# Shaping a minibinder for an IclR-like helix-turn-helix protein

The target is an IclR-like helix-turn-helix domain-containing protein from Actinomycetes, and the sequence used here may be just one domain of it.

Target sequence: MSLAECPPERRASLLLFGNRHKLELMAAFAQAEDGRVNLSDLAHEQGVPASVYYAPVNDLLRAGLVEKLPRQLPERRRWYRRSDSSVWPCVRALAVELSTIEVKAS

The starting minibinder, 93 residues long: DDDDEDDDDIALRIRLLRRFLEPALEIVRGSNEEAAAKLEVREKELRALEESAEGSRSRREKERIKRLLQRLFQAMLGIRLQSDRDEARRRRQ

Co-folded model of the target and the binder:
């Protein structure tokens, strides 16, 4: 998919991170009140398969930006939590800026 | 006239990089002078790339600027991650 055909936030994600979905995943972590994200819930909200998040969440795990939470019964869904990193305020600033960008045909 | 979105992509990258950099500098200036100095170098590089983008005329120049902006963002992110690791180690004293 060319850059001109992507939604603006996925275009920004590709331009900054080399992955169309990494920025929205990071924004979800930064904006979650308790820092917890479920990939299936995010995928449903974003209208994409959850599999688009597997590579970027692994990148975040390797970088120490997120951690995988143990499953707590009766909960079967996988949950991740953002780490205590100074990167997350910066990601929040990006997410706010993207929410103010007007959509234009391109 | 260049009728593609190269200029829009460059402007978006610069806008987002500036937005990322501002809080990064505020966070480290009070606690990590080495990280602050490194981020200030990156801020100067961002300004230089902005000036280059305003004067760029060819697709090749614009593609080079896009690649440099991407590398600049990765460097800023790496500085933040290393600063977090350094602080964690120092707190373990």
């Amino acid at each position: 998919m060319s850059l001109a055909e992507c939604p603006p936030e996925r275009r920004a994600s590709l331009l900054l991170f080399g992955n169309r979905h990494k920025l929205e995943l990071m924004a979800a972590f930064a904006q979650a009140e308790d820092g917890r994200v479920n990939l299936s819930d995010l995928a449903h909200e974003q209208g994409v398969p959850a599999s688009v998040y597997y590579a970027p969440v692994n990148d975040l795990l390797r970088a120490g930006l997120v951690e995988k939470l143990p499953r707590q019964l009766p909960e079967r869904r996988r949950w991740y939590r953002r780490s205590d990193s100074s990167v997350w305020p910066c990601v929040r600033a990006l997410a706010v800026e993207l929410s103010t960008i007007e959509v234009k045909a391109s | 006239d260049d009728d593609d979105e190269d200029d829009d992509d460059i402007a978006l990258r610069i806008r987002l990089l500036r937005r990322f950099l501002e809080p990064a500098l505020e966070i480290v200036r009070g606690s990590n002078e080495e990280a602050a100095a490194k981020l200030e170098v990156r801020e100067k590089e961002l300004r230089a790339l902005e000036e280059s983008a305003e004067g760029s005329r060819s697709r090749r120049e614009k593609e080079r600027i896009k690649r440099l902006l991407q590398r600049l963002f990765q460097a800023m992110l790496g500085i933040r991650l290393q600063s977090d690791r350094d602080e964690a180690r120092r707190r373990r004293q």

The site is mostly helical. Its hydrophobic surface includes target Leu15, Leu16, Phe17, Val87, Cys90, Leu94 and Leu98, accompanied by polar Ser85 and Ser86 and charged Arg11 and Glu97. The binder meets it with helices 1 and 3.

All structures and binding outcomes here are computed by a model, not measured. Each variant is made from the best design so far, called the working design, and compared with it.

## 1. F20Q and L81F

What happens when F20Q in helix 1 is paired with L81F in helix 3? Predicted affinity falls sharply. In the working design, binder Phe20 rests on target Cys90 and Leu94, and binder Leu81 on target Leu65 and Val87. The model cannot place the variant reliably. Polar glutamine may suit its hydrophobic patch poorly, or the new ring may be too bulky, but the two effects cannot be separated.

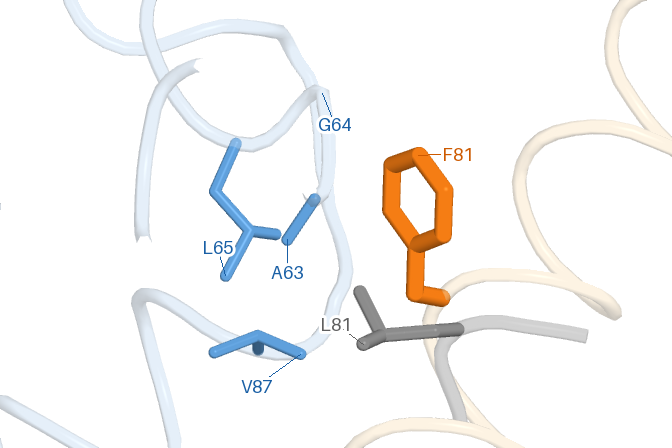
L81F near target Ala63, Leu65 and Val87, with the old side chain gray, the new one orange and target residues blue. The close-ups each come from a single predicted structure, whose polar contacts are dashed; the text follows the consensus of the predictions, so the two can differ.

## 2. L17Y

How does L17Y in helix 1 fare? The variant is predicted to bind worse. Binder Leu17 only grazes target Leu16, and with tyrosine the arrangement of the complex becomes uncertain. That light contact explains little, though a larger, more polar side chain may be hard to accommodate.

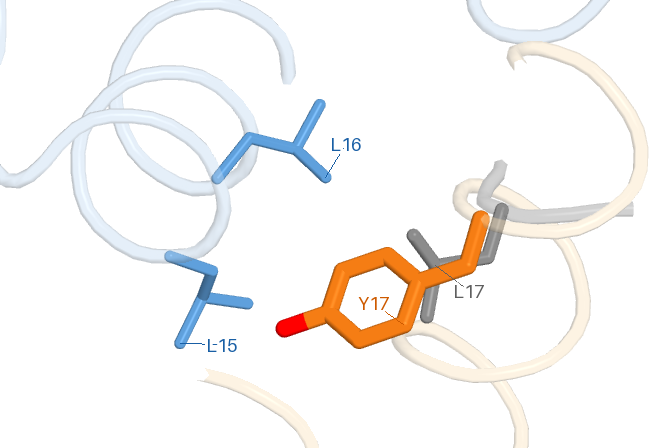
L17Y beside target Leu15 and Leu16.

## 3. L12F and R19H

What do L12F and R19H do together in helix 1? They are predicted to impair binding. Binder Leu12 lies against target Ala12, while binder Arg19 touches target Ala93 and forms a salt bridge with target Glu97. The variant yields no dependable structure of the complex. Crowding by phenylalanine or the loss of charge with mostly neutral histidine could be responsible.

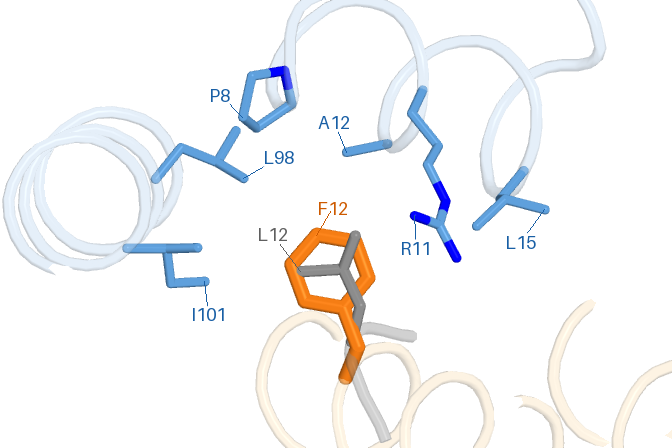
L12F among target Arg11, Ala12, Leu15, Leu98 and Ile101.

## 4. Q70W

What is the effect of Q70W in helix 3? By the model, this variant is less likely to bind. Binder Gln70 brushes the target stretch from Leu15 to Gly18, and tryptophan's contacts cannot be assigned with confidence. Its large, rigid ring may need more room than this stretch offers.

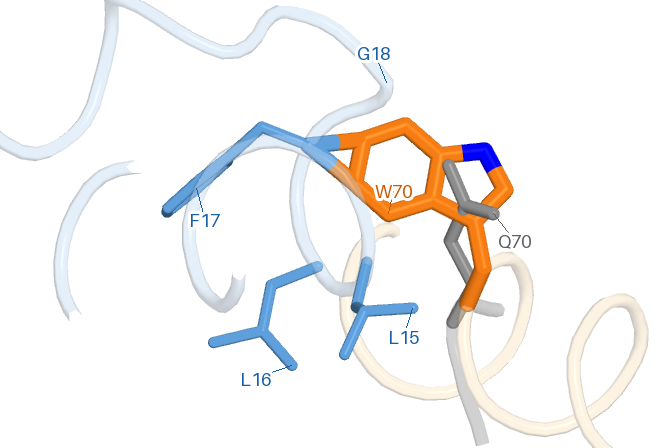
Q70W alongside target Leu15, Leu16, Phe17 and Gly18.

## 5. P23L

How does the complex respond to P23L in helix 1? Predicted affinity falls. Binder Pro23 sits against target Cys90, and the model finds no convincing placement for the variant. Leucine generally suits a helix better than proline, so the difficulty may be its size at this spot.

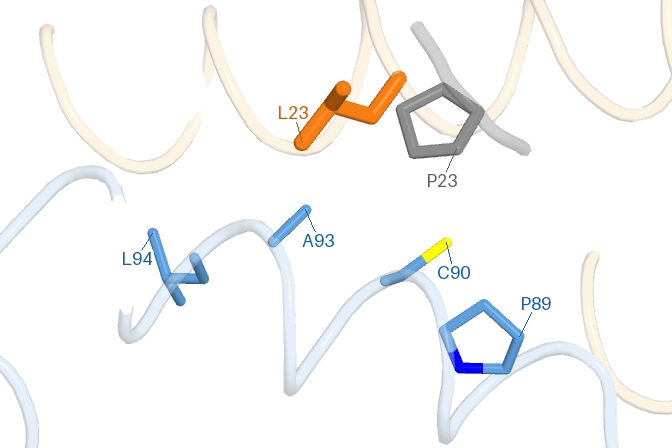
P23L near target Pro89, Cys90, Ala93 and Leu94.

## 6. R15E

What follows from the charge reversal R15E in helix 1? The mutation is predicted to destabilize the complex. Binder Arg15 lies along target Glu97 and Ile101 and forms a salt bridge with that glutamate. The variant's geometry is uncertain, but a likely explanation is that attraction to target Glu97 turns into repulsion.

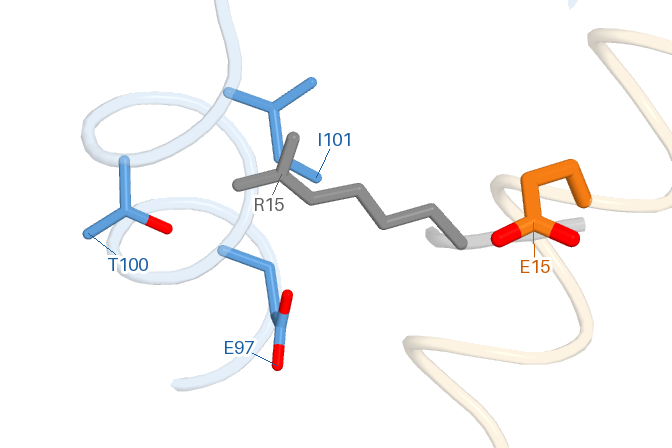
R15E with target Glu97, Thr100 and Ile101.

## 7. A24L

What does A24L in helix 1 do? The variant is predicted to bind far worse. Binder Ala24 makes only faint contact with target Cys90, and with leucine the model no longer settles on a bound arrangement. A faint contact need not mean spare room, and alanine may occupy a gap too narrow for leucine.

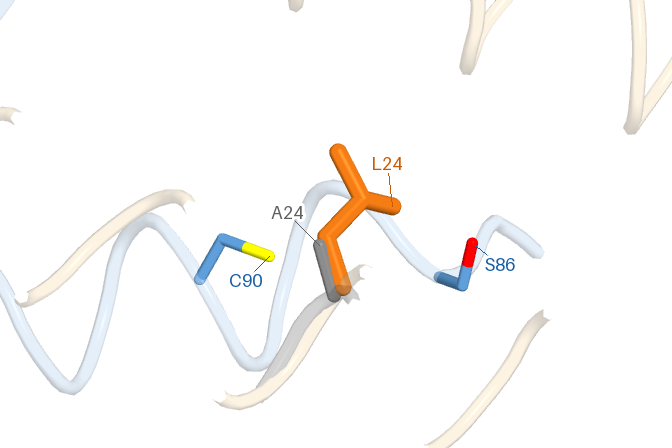
A24L next to target Ser86 and Cys90.

## 8. L16I

How does the isomer swap L16I in helix 1 turn out? Predicted affinity falls steeply. Binder Leu16 nestles among target Ala12, Leu16, Leu94, Glu97 and Leu98, while isoleucine's contacts remain unresolved. Both side chains are hydrophobic and equally large, which points to shape: isoleucine branches next to the backbone and may fit this pocket poorly.

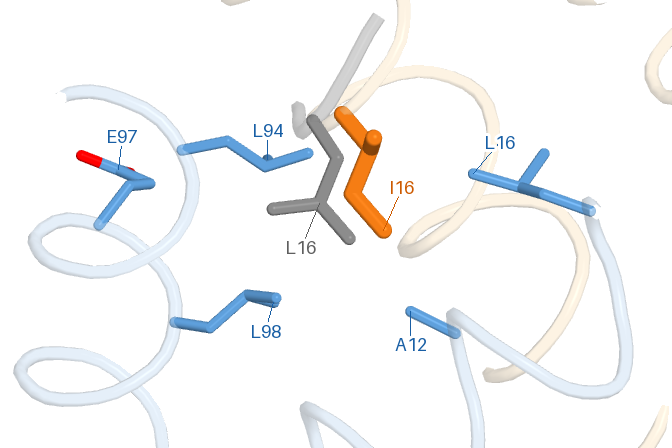
L16I among target Ala12, Leu16, Leu94, Glu97 and Leu98.

## 9. P23T and L81I

What comes of combining P23T in helix 1 with L81I in helix 3? Predicted affinity rises sharply, and both mutations enter the working design. Binder Thr23 keeps proline's contact with target Cys90 and also reaches target Ala93. Binder Ile81 stays on target Leu65 but gives up target Val87, and binder Leu16 loses target Ala12.

Threonine may give a more regular helix without the bulk of leucine, or isoleucine may seat helix 3 better. Neither mutation is tested alone, so the credit belongs to the pair.

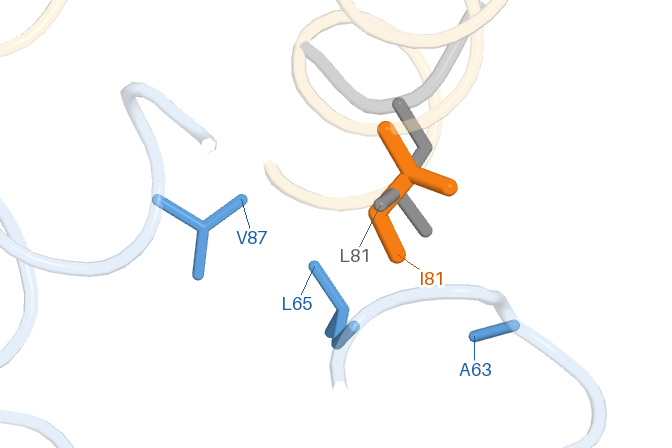
L81I near target Ala63, Leu65 and Val87.

## 10. S56A

What happens with S56A, in a binder loop? It is predicted to impair binding and is not kept. Neither serine nor alanine contacts the target consistently here, although binder Leu12 gains a contact with target Leu15. The contacts do not explain the decline.

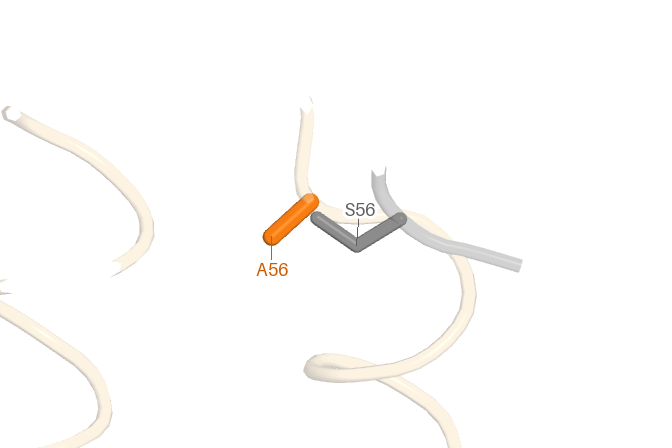
S56A, with no target residue close enough to draw.

## 11. S31R

How does another loop mutation, S31R, fare? The variant is less likely to bind, according to the model. Binder position 31 has no lasting contact with the target before or after, so the interface offers no explanation.

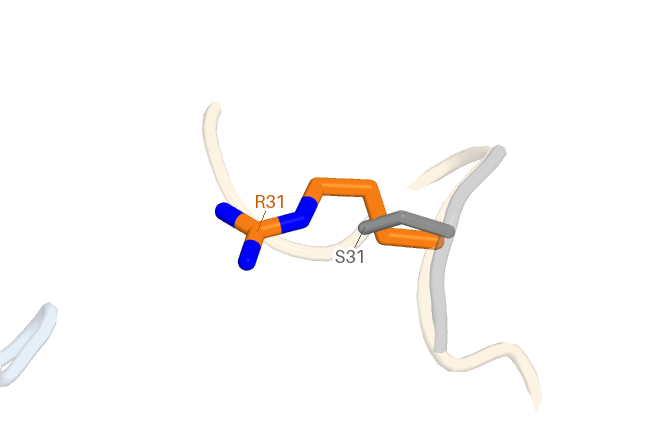
S31R, with no target residue near enough to appear.

## 12. L17F and I81M

What is the joint effect of L17F in helix 1 and I81M in helix 3? The pair is predicted to destabilize the complex greatly. In the working design, binder Leu17 skims target Leu16 and binder Ile81 rests on target Leu65. The variant cannot be positioned reliably. As with L17Y, a ring at position 17 may fit badly, but flexible methionine at 81 could also contribute.

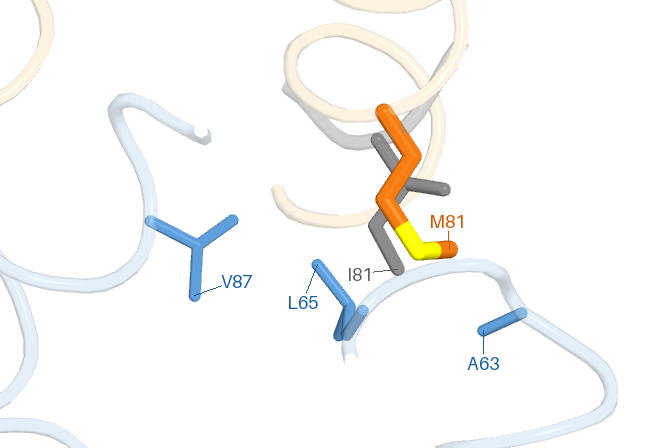
I81M beside target Ala63, Leu65 and Val87.

## 13. R80W

What does R80W in helix 3 bring? This variant is predicted to bind far worse. Binder Arg80 hydrogen-bonds to target Ser86. Tryptophan does too, and it also presses against target Ser86, Val87 and Cys90. On helix 1, however, binder Arg15 and Leu16 lose their packing against target Glu97, and binder Arg19 loses target Ala93. The bulky ring may make its local contacts at the cost of shifting the other helix.

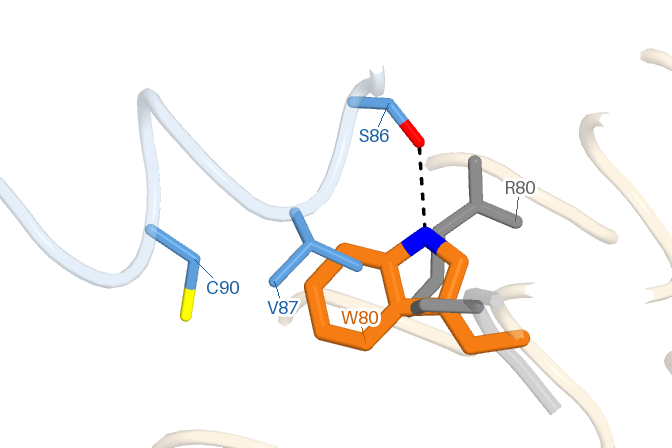
R80W with target Ser86, Val87 and Cys90.

## 14. R80V

What does R80V bring at the same position? It is predicted to improve binding and joins the working design. Binder Val80 trades the hydrogen bond for packing against target Ser86 and Val87. Binder Leu16 regains target Ala12, and binder Arg91 forms a salt bridge with target Asp84. Taken with R80W, this suggests that a compact hydrophobic side chain fits here better than a long charged one or a large ring.

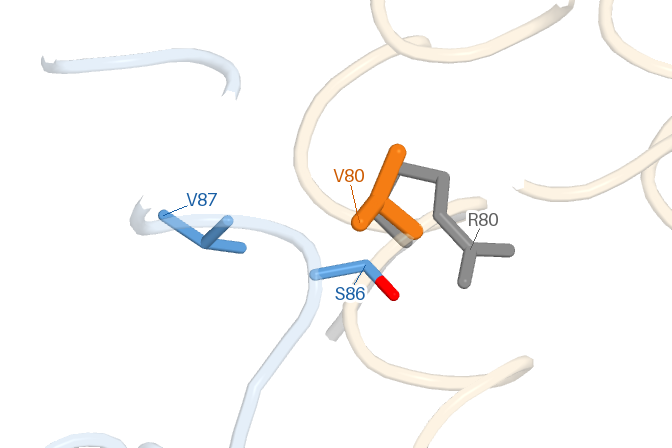
R80V with target Ser86 and Val87.

## 15. R13M

How does R13M in helix 1 affect the complex? Predicted affinity rises, and the mutation is carried forward. Binder Arg13 lies against target Leu15 and hydrogen-bonds to its backbone. Methionine keeps the packing, while binder Gln70 now bonds to that backbone. The contact of binder Leu16 with target Ala12 disappears, as does the salt bridge from binder Arg91. An uncharged, hydrophobic side chain may be the better neighbour for leucine when another residue supplies the hydrogen bond.

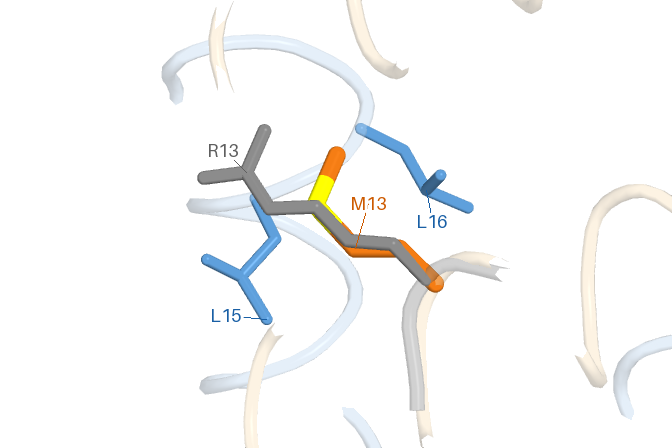
R13M next to target Leu15 and Leu16.

## 16. L16F

What results from L16F in helix 1? Predicted affinity is about the same, so the working design keeps leucine. Binder Phe16 retains target Leu16, Leu94, Glu97 and Leu98 and adds target Ala12 and Ile101. Binder Arg15 is also no longer near the like charge of target Lys104. Against this, binder Arg19 loses its packing with target Glu97, and binder Arg85 its hydrogen bond to the backbone of target Ala63. The gains and losses may cancel.

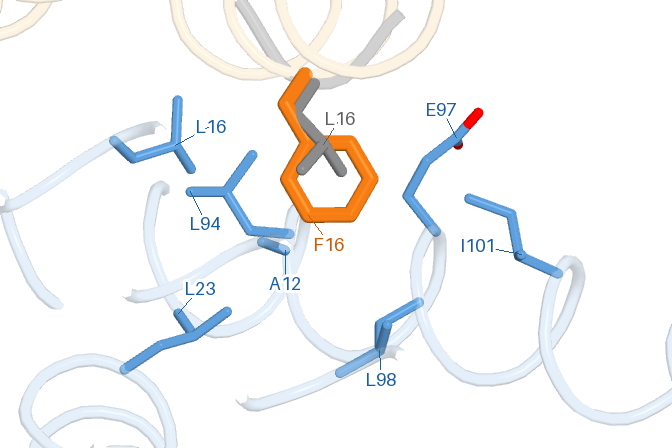
L16F among target Ala12, Leu16, Leu94, Glu97, Leu98 and Ile101.

## 17. A24S

How does A24S in helix 1 turn out? By the model, the variant is about as likely to bind, and alanine stays. Serine just grazes target Cys90, as alanine does, and binder Arg15 parts from target Lys104 without evident benefit. Set beside A24L, this suggests that small size matters more than polarity here.

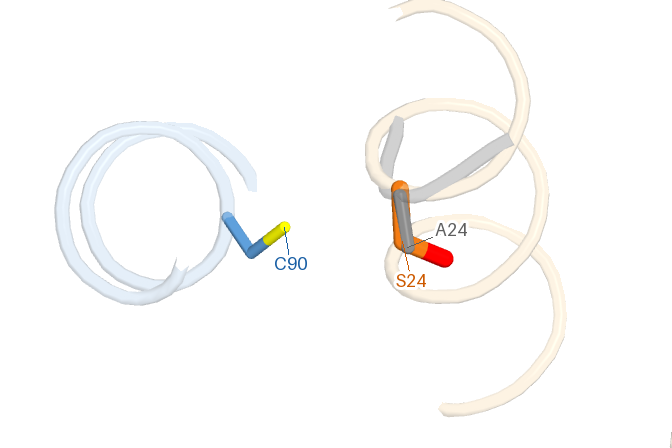
A24S beside target Cys90.

## 18. R19A and Q74M

What happens when R19A in helix 1 accompanies Q74M in helix 3? Predicted binding holds roughly level, and neither mutation is adopted. Binder Ala19 still touches target Glu97 but loses arginine's contact with target Ala93. Binder Met74 gives up glutamine's hydrogen bond to the backbone of target Leu16 and only brushes that residue and target Phe17.

Elsewhere, binder Thr23 gains target Pro89, binder Arg15 leaves target Lys104, and binder Gln70 loses its bond to target Leu15. Neither original side chain appears essential, though opposing effects could be hidden within the pair.

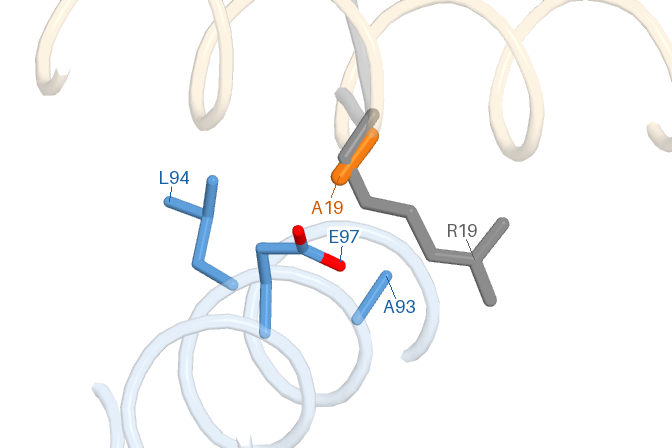
R19A near target Ala93, Leu94 and Glu97.

## 19. L16M

What is the effect of L16M in helix 1? The variant is predicted to bind about as well, so leucine remains. Binder Met16 touches the same target Leu16, Leu94, Glu97 and Leu98, and binder Arg19 gains target Leu94. Leucine, phenylalanine and methionine all lack isoleucine's branch next to the backbone. This may be why the pocket accepts them, although L16I is tested on an earlier working design.

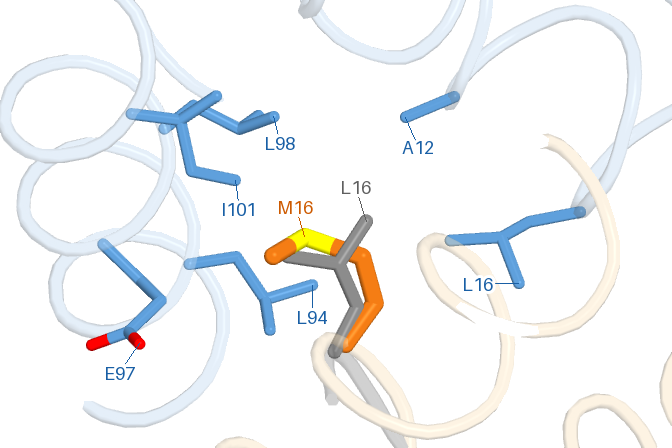
L16M among target Ala12, Leu16, Leu94, Glu97, Leu98 and Ile101.

## The final design

The best design overall is variant 15, which carries R13M, P23T, R80V and L81I. It is predicted to bind far better than the starting design, and the model is confident of its interface.

Final sequence: DDDDEDDDDIALMIRLLRRFLETALEIVRGSNEEAAAKLEVREKELRALEESAEGSRSRREKERIKRLLQRLFQAMLGIVIQSDRDEARRRRQ

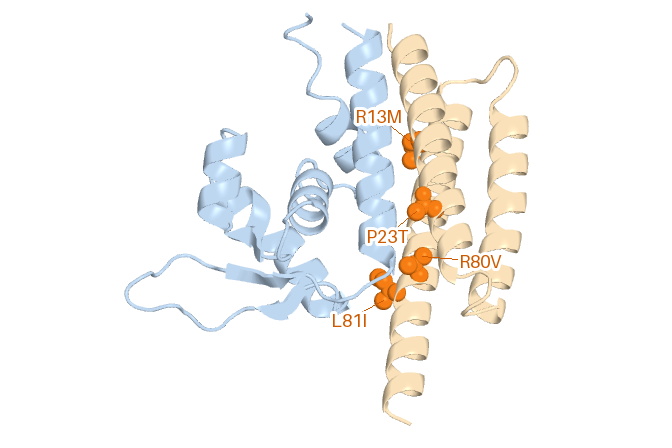
The whole final complex, with the target pale blue, the binder pale orange and side chains that differ from the start as orange spheres.

## What this target wants from a binder

The predictions favor a hydrophobic face spread over two helices. On helix 1, binder Leu12 and Met13 cover target Ala12 and Leu15, while binder Phe20, Thr23 and Ile27 follow the target helix from Leu94 back to Ser86. Binder position 16 fills the pocket by target Leu94 and Leu98, where leucine, methionine and phenylalanine serve about equally. On helix 3, binder Phe73 meets target Leu16, Phe17 and Leu94, and binder Leu77 and a compact Val80 cover target Val87. Binder Ile81, on target Leu65, is favored as a pair with Thr23.

Polar contacts border this face. The predictions prefer arginine to glutamate at binder position 15, opposite target Glu97. Binder Asp9 pairs with target Arg11, and binder Asp84 bonds to target Ser85 and Ser86, though neither is tested by mutation. Binder Gln70 and Gln74 bond to the target backbone, but one variant loses those bonds at little predicted cost.

The predictions disfavor isoleucine at binder position 16, leucine at 23 or 24, tryptophan at 70 or 80, and probably aromatic rings at 17. Position 24 does best when small, and the loop serines at 31 and 56 fare better than their tested replacements. Throughout, the model appears to favor side chains that fit the available space over those that simply touch more of the target.